Substitutions in a nanobody designed against UPF0102 protein DB32_004213

The target was UPF0102 protein DB32_004213 from Myxococcota, or possibly one domain of it. The site combined an alanine-rich helix face, an adjoining strand with backbone groups available for hydrogen bonding, and nearby loops.

Target sequence: MLAMRTRAETGSEAEALVAAKLASQGFAILGRNVRVGRLELDVIARRGSMIVVCEVRARSSARIAEPVESIDRAKIARIRRATAQWLTTAGLGGVSVRFDAASVVFDQDPPRIEYYEEAF

Starting nanobody: QVQLQESGGGLVQAGGSLRLSCVASGRISSSDLMVWFRQAPGKERKFVAAIVGSYTEYAESVKGRFTISRDNAKNTVHLQMNSLKPEDTAVYYCHSFGVATNKTYWGKGTQVTVSS

Predicted structure:
Amino acid sequence: MLAMRTRAETGSEAEALVAAKLASQGFAILGRNVRVGRLELDVIARRGSMIVVCEVRARSSARIAEPVESIDRAKIARIRRATAQWLTTAGLGGVSVRFDAASVVFDQDPPRIEYYEEAF
Amino acid sequence: QVQLQESGGGLVQAGGSLRLSCVASGRISSSDLMVWFRQAPGKERKFVAAIVGSYTEYAESVKGRFTISRDNAKNTVHLQMNSLKPEDTAVYYCHSFGVATNKTYWGKGTQVTVSS
């Protein structure tokens, strides 16, 4: 019997899968759903002096859409500002930051991850 | 506070097997990400395996030889290591991210030594 996924469960599962993918690339996970003001940073990970902030989108179908097209330019600016604020609060200096995007498509098991480095 | 405690390391001959355990105390749920990393002397820490929910992932170098699993009743993650090779010699670390606490956790590590 297949369990029904809610939108919240699908989003949480997508973030967990992206975190596992980042871990497989040697990143330690520093945060998920990190609130900075009114914005939420989806996944934050670190490998050495590099910080990755990854915006995650869950999708139910294989329809092609670039993650950047689904994130408006105002939100991109807010993500960059929120990241800078978070780094200050976390006391992290001497790091470089890379902004990635990922879509997790729940059309197969395991779900397919479409990962875009430096997406914005 | 969450603590991770690894066990099961030791000395084993090449071709042998070991089973590592990572026991989580505190507020790490069975749906949280659990990761095994390993670090050989003088080298960078490298990914070995991860589990989140029913999803598992493995480093290419260990696929087919290592199996990660979770025992939710005991809040424990295992790494079954078969067909061990000298290049598997390392300190093995358990890593997690606690969603409820929004914090990163590391164990102190367990030594695995594979002799030829």

All structures were predicted, and each outcome was computed from the modelled interface rather than measured. Residues were numbered sequentially along each chain, not by an antibody scheme. Every substitution was made in the nanobody, and each variant was built on and compared with the working design, the best one up to that point.

Variant 1. Val35→Ala shortened a CDR1 side chain that rested against Ala23 of the target helix. The variant ranked far worse than the starting design, and the model could not place it confidently. Because alanine offers only a methyl group, the nanobody probably needed the reach of valine to meet it.

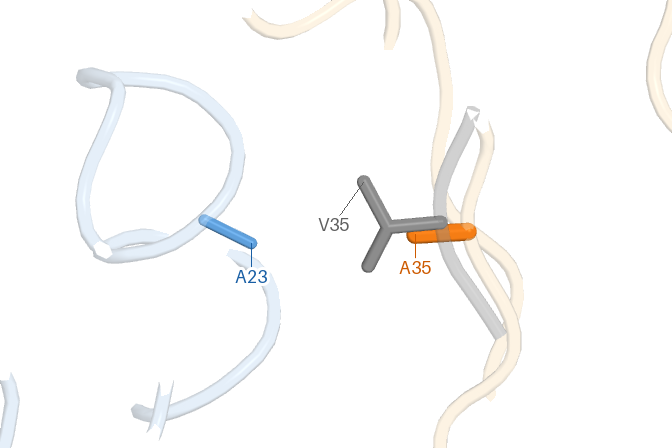
Val35→Ala is shown with the old side chain in gray, the new one in orange and target Ala23 in blue. Here and below, any dashes link polar atoms that lie close in one sampled model; the text goes by what most predictions agree on, which may be fewer bonds.

Variant 2. His95→Pro replaced a CDR3 residue that lay against target Ala28 and hydrogen-bonded to the backbone of Ile29. The substitution was predicted to be damaging, and no reliable binding pose emerged. Proline cannot make that side-chain hydrogen bond, and its constrained backbone may also have distorted the base of CDR3.

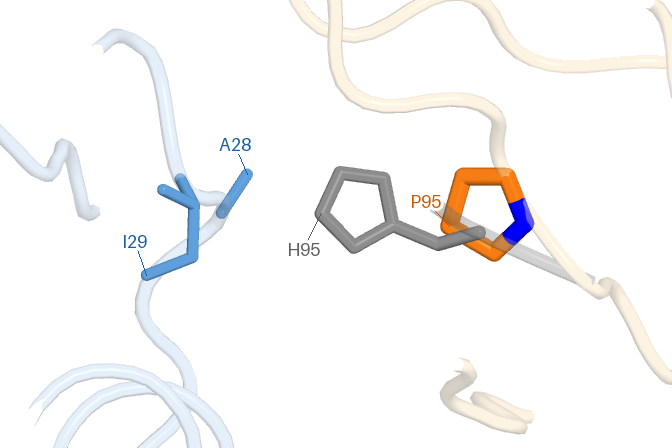
His95→Pro is overlaid on the earlier design's pose, beside target Ala28 and Ile29.

Variant 3. His95→Phe + Thr104→Val changed two CDR3 residues that both hydrogen-bonded to the backbone of target Ile29, with the histidine also touching Ala28. By the model, this variant was much less likely to bind, and its placement was uncertain. The loss of both polar partners for the target strand was a plausible cause, although neither substitution was tested alone.

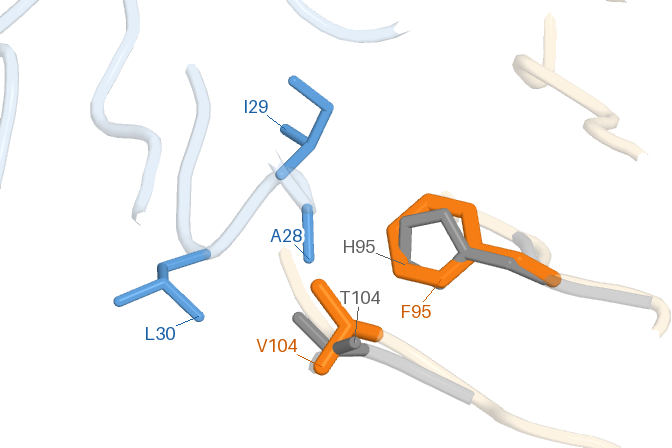
His95→Phe + Thr104→Val is overlaid on the earlier pose, with target Ala28, Ile29 and Leu30.

Variant 4. Leu33→Ile + Gly53→Tyr altered a CDR1 leucine that touched target Ala19 and Ala20, and a CDR2 glycine with no consistent contact. The pair ranked better and became the working design. Ile33 kept both alanine contacts and reached target Ile29, while Tyr53 lay against target Glu13 and Ala16 and hydrogen-bonded to Ser12. Elsewhere, hydrogen bonds appeared from the nanobody's Ser31 backbone to target Arg32, and from its Tyr55 to target Arg5 and Glu13. Tyr55 lost its packing against target Ala20, as did nanobody Glu57 against target Ser24. Wider coverage of the helix probably helped, but the credit could not be divided between the substitutions.

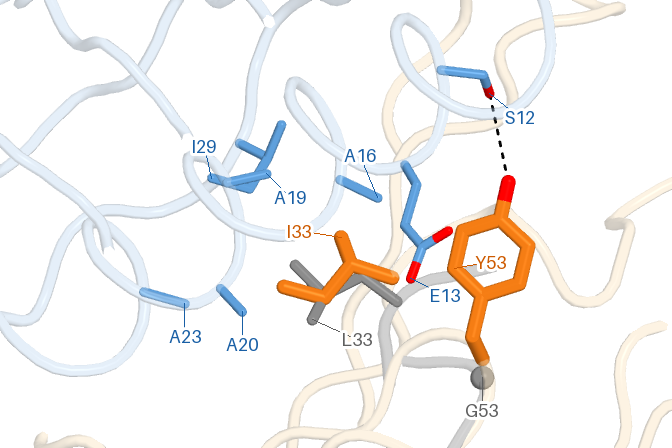
Leu33→Ile + Gly53→Tyr is shown with target Ser12, Glu13, Ala16, Ala19, Ala20, Ala23 and Ile29.

Variant 5. Tyr53→Arg exchanged the ring contacting target Ser12, Glu13 and Ala16 for a flexible, positively charged chain. The result was expected to be a much weaker binder and had no dependable pose. Any attraction to target Glu13 apparently could not replace a flat ring resting on the helix.

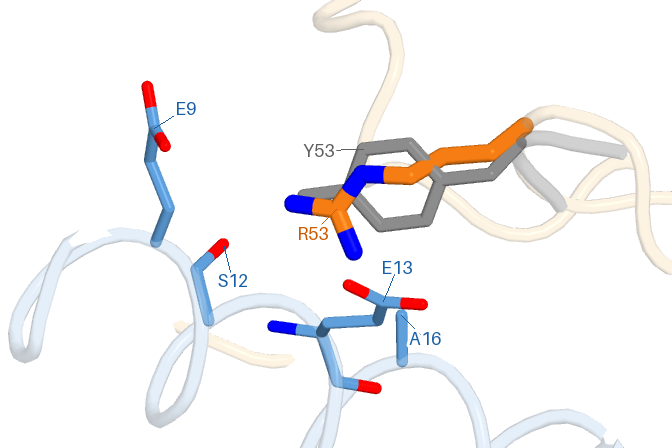
Tyr53→Arg is overlaid on the earlier pose, near target Glu9, Ser12, Glu13 and Ala16.

Variant 6. Tyr55→Thr + Glu57→Asp shortened two CDR2 residues. The tyrosine had hydrogen-bonded to target Arg5 and Glu13 and packed against Glu13, Leu17, Pro110 and Pro111, whereas the glutamate only grazed target Ala20 and Ser24. This variant ranked far worse. Thr55 retained only target Leu17, Asp57 brushed target Ser24, and nanobody Tyr53 lost its bond to target Ser12. Removing the well-connected tyrosine seemed the likelier cause, though the pair alone could not establish that.

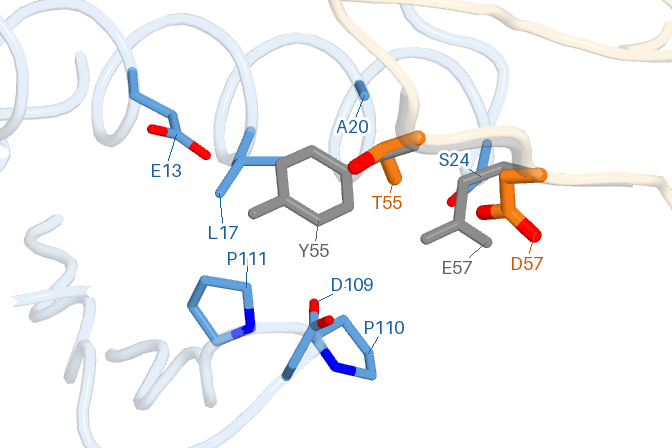
Tyr55→Thr + Glu57→Asp is shown with target Glu13, Leu17, Ala20, Ser24, Asp109, Pro110 and Pro111.

Variant 7. Phe97→Trp enlarged the CDR3 ring that lay along target Ile29, Leu30, Gly31 and Arg32. It was predicted to be severely damaging. Tryptophan nevertheless kept all those contacts and added a hydrogen bond to the backbone of target Leu30, so the contacts did not explain the result. The larger ring may have been awkward to accommodate.

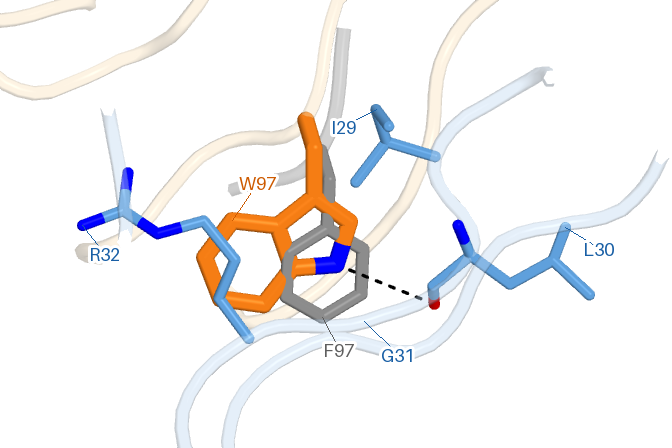
Phe97→Trp is shown along target Ile29, Leu30, Gly31 and Arg32.

Variant 8. Val35→Lys put a long, charged side chain where valine met target Ala23. The model made binding much less likely and gave no convincing pose. Burying a charge against a nonpolar surface is costly, and together with the alanine result, this suggested a space suited to a medium-sized hydrophobic residue.

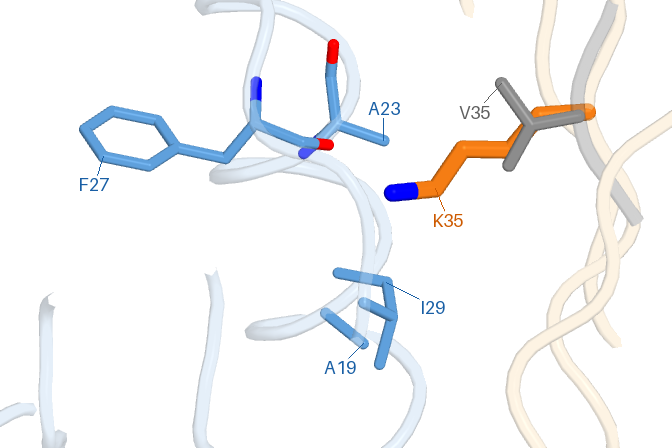
Val35→Lys is overlaid on the earlier pose, with target Ala19, Ala23, Phe27 and Ile29.

Variant 9. Tyr53→Pro + Thr104→Leu replaced the ring on target Ser12, Glu13 and Ala16, and a threonine that bonded to the target's Ile29 backbone and touched Leu30. The combination ranked far worse. Pro53 scarcely reached target Glu13, and Leu104 kept the contact with target Leu30 without the hydrogen bond. Nanobody Ser31 and Tyr55 lost their bonds to target Arg32 and Arg5, respectively, and framework Phe37 left target Gly26, although nanobody Glu57 regained packing on target Ser24. Such scattered changes suggested a shift of the whole interface, which either substitution could have caused.

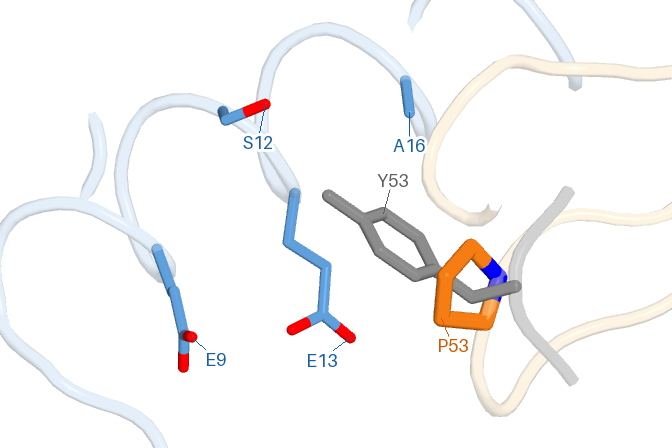
Tyr53→Pro is shown with target Glu9, Ser12, Glu13 and Ala16.

Variant 10. Tyr55→Val placed a small branched residue where tyrosine spanned target Arg5, Glu13, Leu17, Pro110 and Pro111. A much weaker binder was expected. Like threonine before it, valine touched only target Leu17. With nanobody Glu57 unchanged this time, the result suggested that short side chains could not bridge the target's helix and loops.

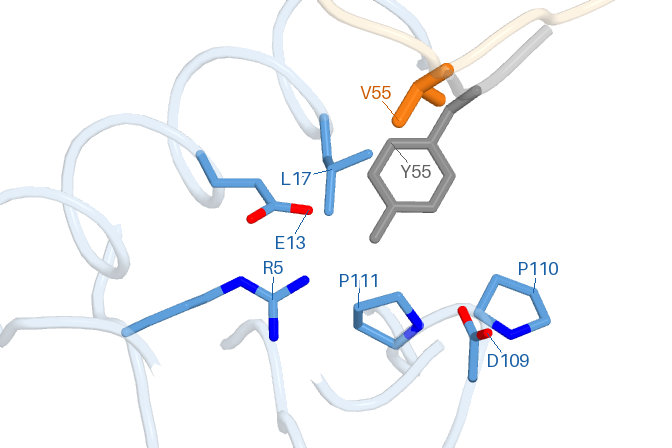
Tyr55→Val is shown among target Arg5, Glu13, Leu17, Asp109, Pro110 and Pro111.

Variant 11. Asp32→Ser removed a negative charge from a CDR1 position with no persistent target contact. The variant ranked worse. Serine made no lasting contact either, leaving the result unexplained by direct interactions. Aspartate might have supported the loop's shape or attracted target Arg32 from a distance.

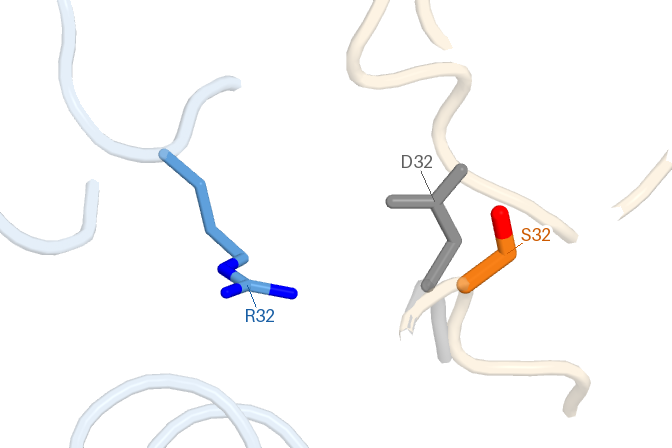
Asp32→Ser in the nanobody is shown with target Arg32.

Variant 12. Val52→Asp introduced a carboxylate at the CDR2 position resting on target Ala16. This was predicted to be highly damaging, and the nanobody could not be positioned with confidence. Aspartate would probably have had to shed water against a methyl group that offered no hydrogen bond in return.

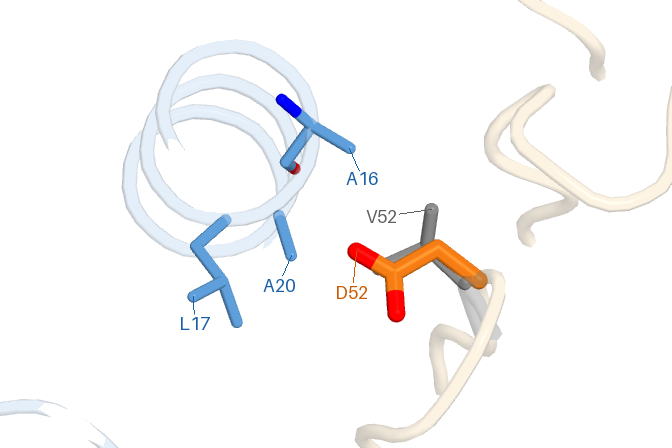
Val52→Asp is overlaid on the earlier pose, beside target Ala16, Leu17 and Ala20.

Variant 13. Phe97→Arg swapped the ring covering target Ile29 through Arg32 for a charged chain. By the model, the variant was less likely to bind. Arginine covered the same residues and bonded to the target's Leu30 backbone, while nanobody Tyr55 lost its bond to target Arg5. Neither arginine nor tryptophan came out ahead despite the added backbone bond, suggesting that phenylalanine's fit mattered more.

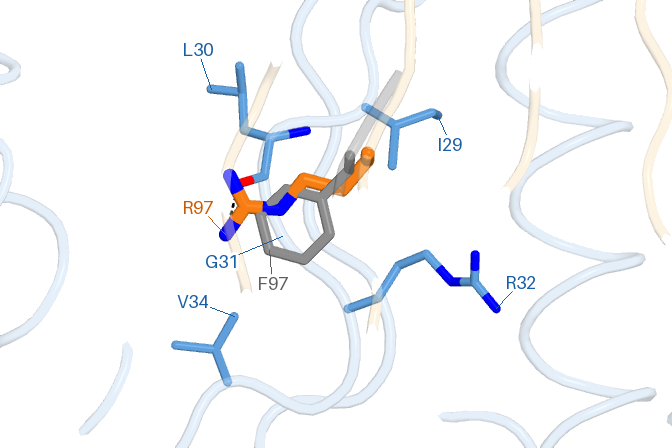
Phe97→Arg is shown with target Ile29, Leu30, Gly31, Arg32 and Val34.

Variant 14. Ile33→Ser + Glu57→Gln changed the isoleucine against target Ala19, Ala20 and Ile29, and the glutamate skimming target Ala20 and Ser24. The pair ranked far worse and yielded no trustworthy pose. A small polar serine probably covered the nonpolar patch poorly, though a contribution from glutamine could not be excluded.

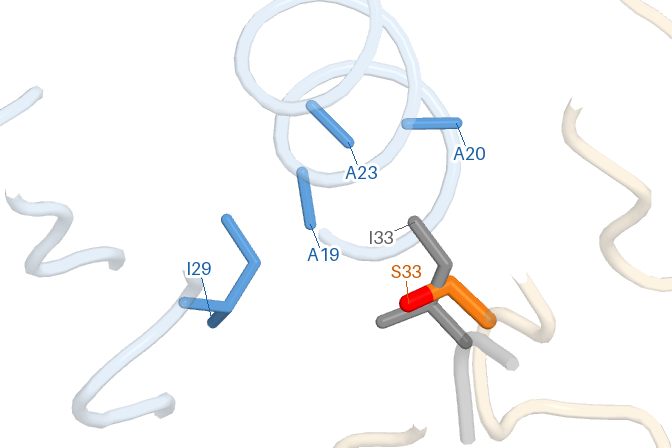
Ile33→Ser is shown with target Ala19, Ala20, Ala23 and Ile29.

Variant 15. Tyr55→Phe removed just the hydroxyl from the residue that bonded to target Arg5 and Glu13 and touched Leu17, Pro110 and Pro111. The variant was expected to be a weaker binder. Phenylalanine kept only target Leu17 and Pro111, with no hydrogen bonds. The setback was smaller than with valine, suggesting that both the ring and its polar group contributed.

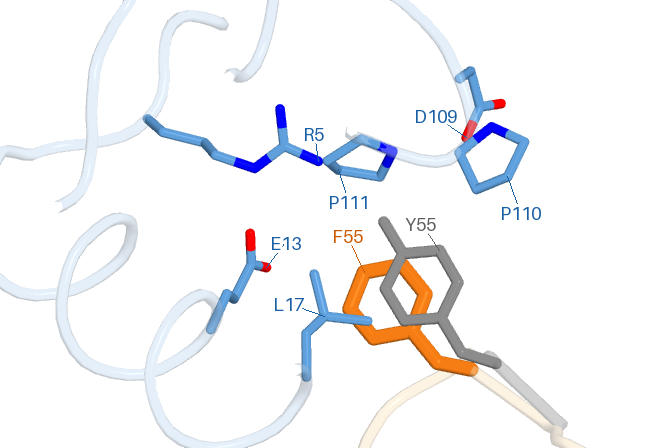
Tyr55→Phe is shown among target Arg5, Glu13, Leu17, Asp109, Pro110 and Pro111.

Variant 16. Tyr53→Phe removed the hydroxyl from the residue that bonded to target Ser12 and lay on Glu13 and Ala16. The substitution was predicted to be advantageous and was carried into the working design. Phe53 kept the packing without the hydrogen bond, so no new contact explained the gain. The ring seemed to be the useful part, and the hydroxyl's bond may not have repaid the cost of leaving water.

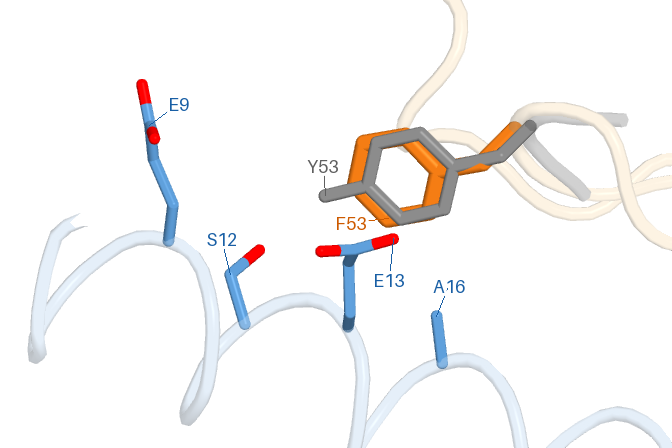
Tyr53→Phe is shown with target Glu9, Ser12, Glu13 and Ala16.

Variant 17. Asn102→Gln lengthened a CDR3 side chain that, in the working design, only brushed target Gly31, Arg32 and Val34. This variant ranked better and became the working design. Gln102 hydrogen-bonded to the backbone of target Arg32, as asparagine had in the starting design. The extra methylene probably brought the amide back within reach.

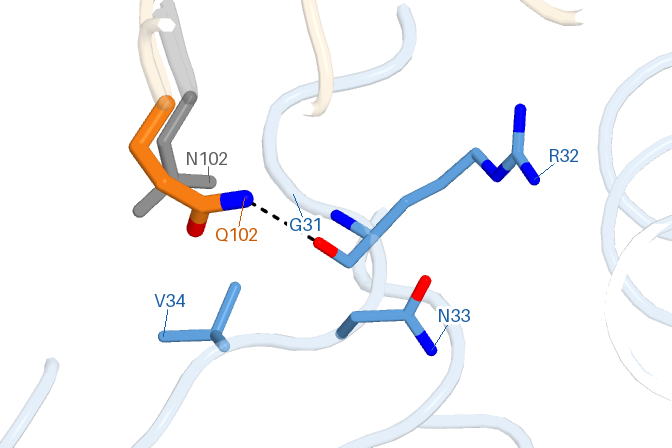
Asn102→Gln is shown beside target Gly31, Arg32, Asn33 and Val34.

Variant 18. Tyr55→Trp enlarged the aromatic residue linking target Arg5 and Glu13 with Leu17, Pro110 and Pro111. It was predicted to be tolerated, ranking about the same, and the working design kept tyrosine. Tryptophan lay against target Glu13, Leu17 and Pro111 and hydrogen-bonded to Asp109. A ring with a hydrogen-bond donor apparently sufficed, even with a different partner.

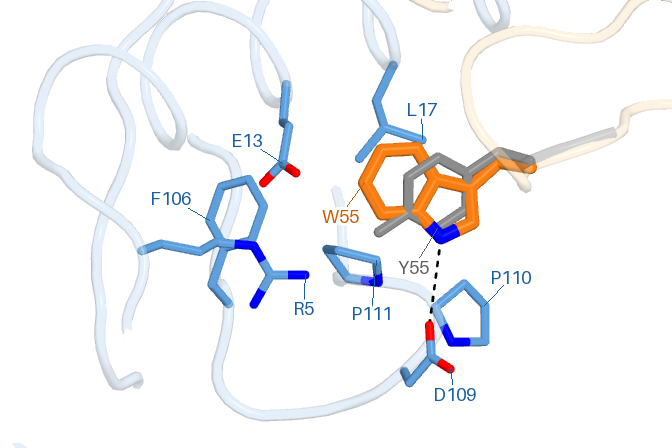
Tyr55→Trp is shown among target Arg5, Glu13, Leu17, Phe106, Asp109, Pro110 and Pro111.

Variant 19. Val52→Met put a longer nonpolar side chain at the contact with target Ala16. Binding was much less likely by the model, which settled on no clear pose. Since charged aspartate and nonpolar methionine both fared badly, the position probably required compactness as well as hydrophobicity.

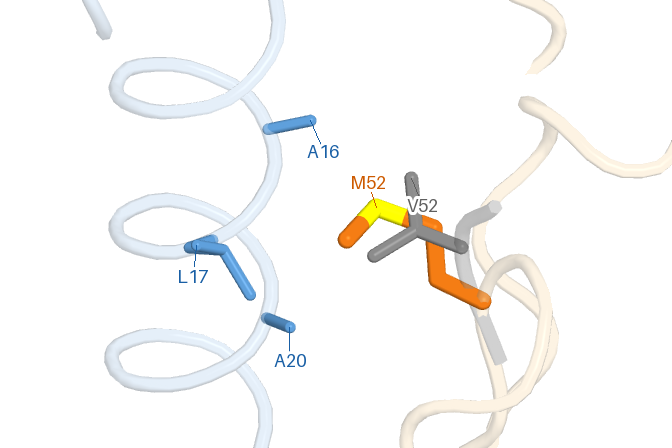
Val52→Met is overlaid on the earlier pose, beside target Ala16, Leu17 and Ala20.

The best design overall was variant 17, which carried Leu33→Ile + Gly53→Phe + Asn102→Gln relative to the start. It ranked far better than the starting nanobody, and its interface was predicted with confidence.

Final nanobody: QVQLQESGGGLVQAGGSLRLSCVASGRISSSDIMVWFRQAPGKERKFVAAIVFSYTEYAESVKGRFTISRDNAKNTVHLQMNSLKPEDTAVYYCHSFGVATQKTYWGKGTQVTVSS

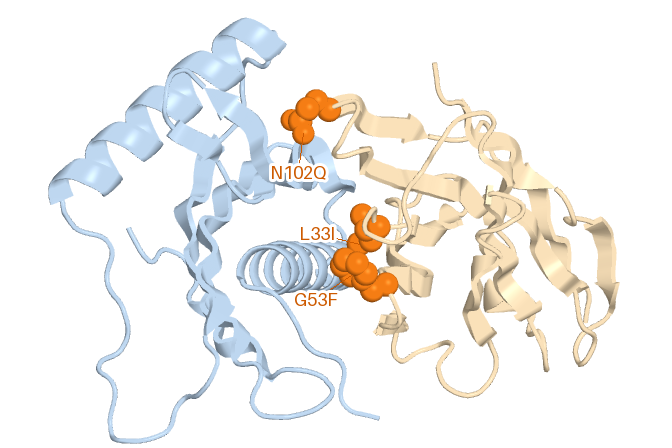
The whole final complex is shown with the target in pale blue, the nanobody in pale orange and the side chains that differ from the start as orange spheres.

Along the target helix, the predictions favored compact, branched hydrophobic residues opposite the alanines: nanobody Ile33 on Ala19 and Ala20, Val35 on Ala23, and Val52 on Ala16. They also favored two aromatic residues in CDR2. Position 53 did best with a plain phenyl ring over target Glu13 and Ala16, whereas position 55 preferred a ring able to hydrogen-bond, either tyrosine or tryptophan.

Along the target strand, the favored arrangement was nanobody Phe97 for packing, with His95, Thr104 and Gln102 bonding to the backbone of target Ile29 and Arg32. The nanobody's Ser31, Val99 and framework residues Phe37, Phe47 and Trp106 completed the modelled interface but were never varied.

The predictions argued against charge at nanobody positions 35, 52, 53 and 97, shorter side chains at 35 and 55, and larger ones at 52 and 97. They also disfavored serine in place of Asp32, and every variant that removed the polar side chain at 95 or 104. Overall, they favored a close nonpolar fit on the helix, with polar groups just long enough to reach the strand's backbone.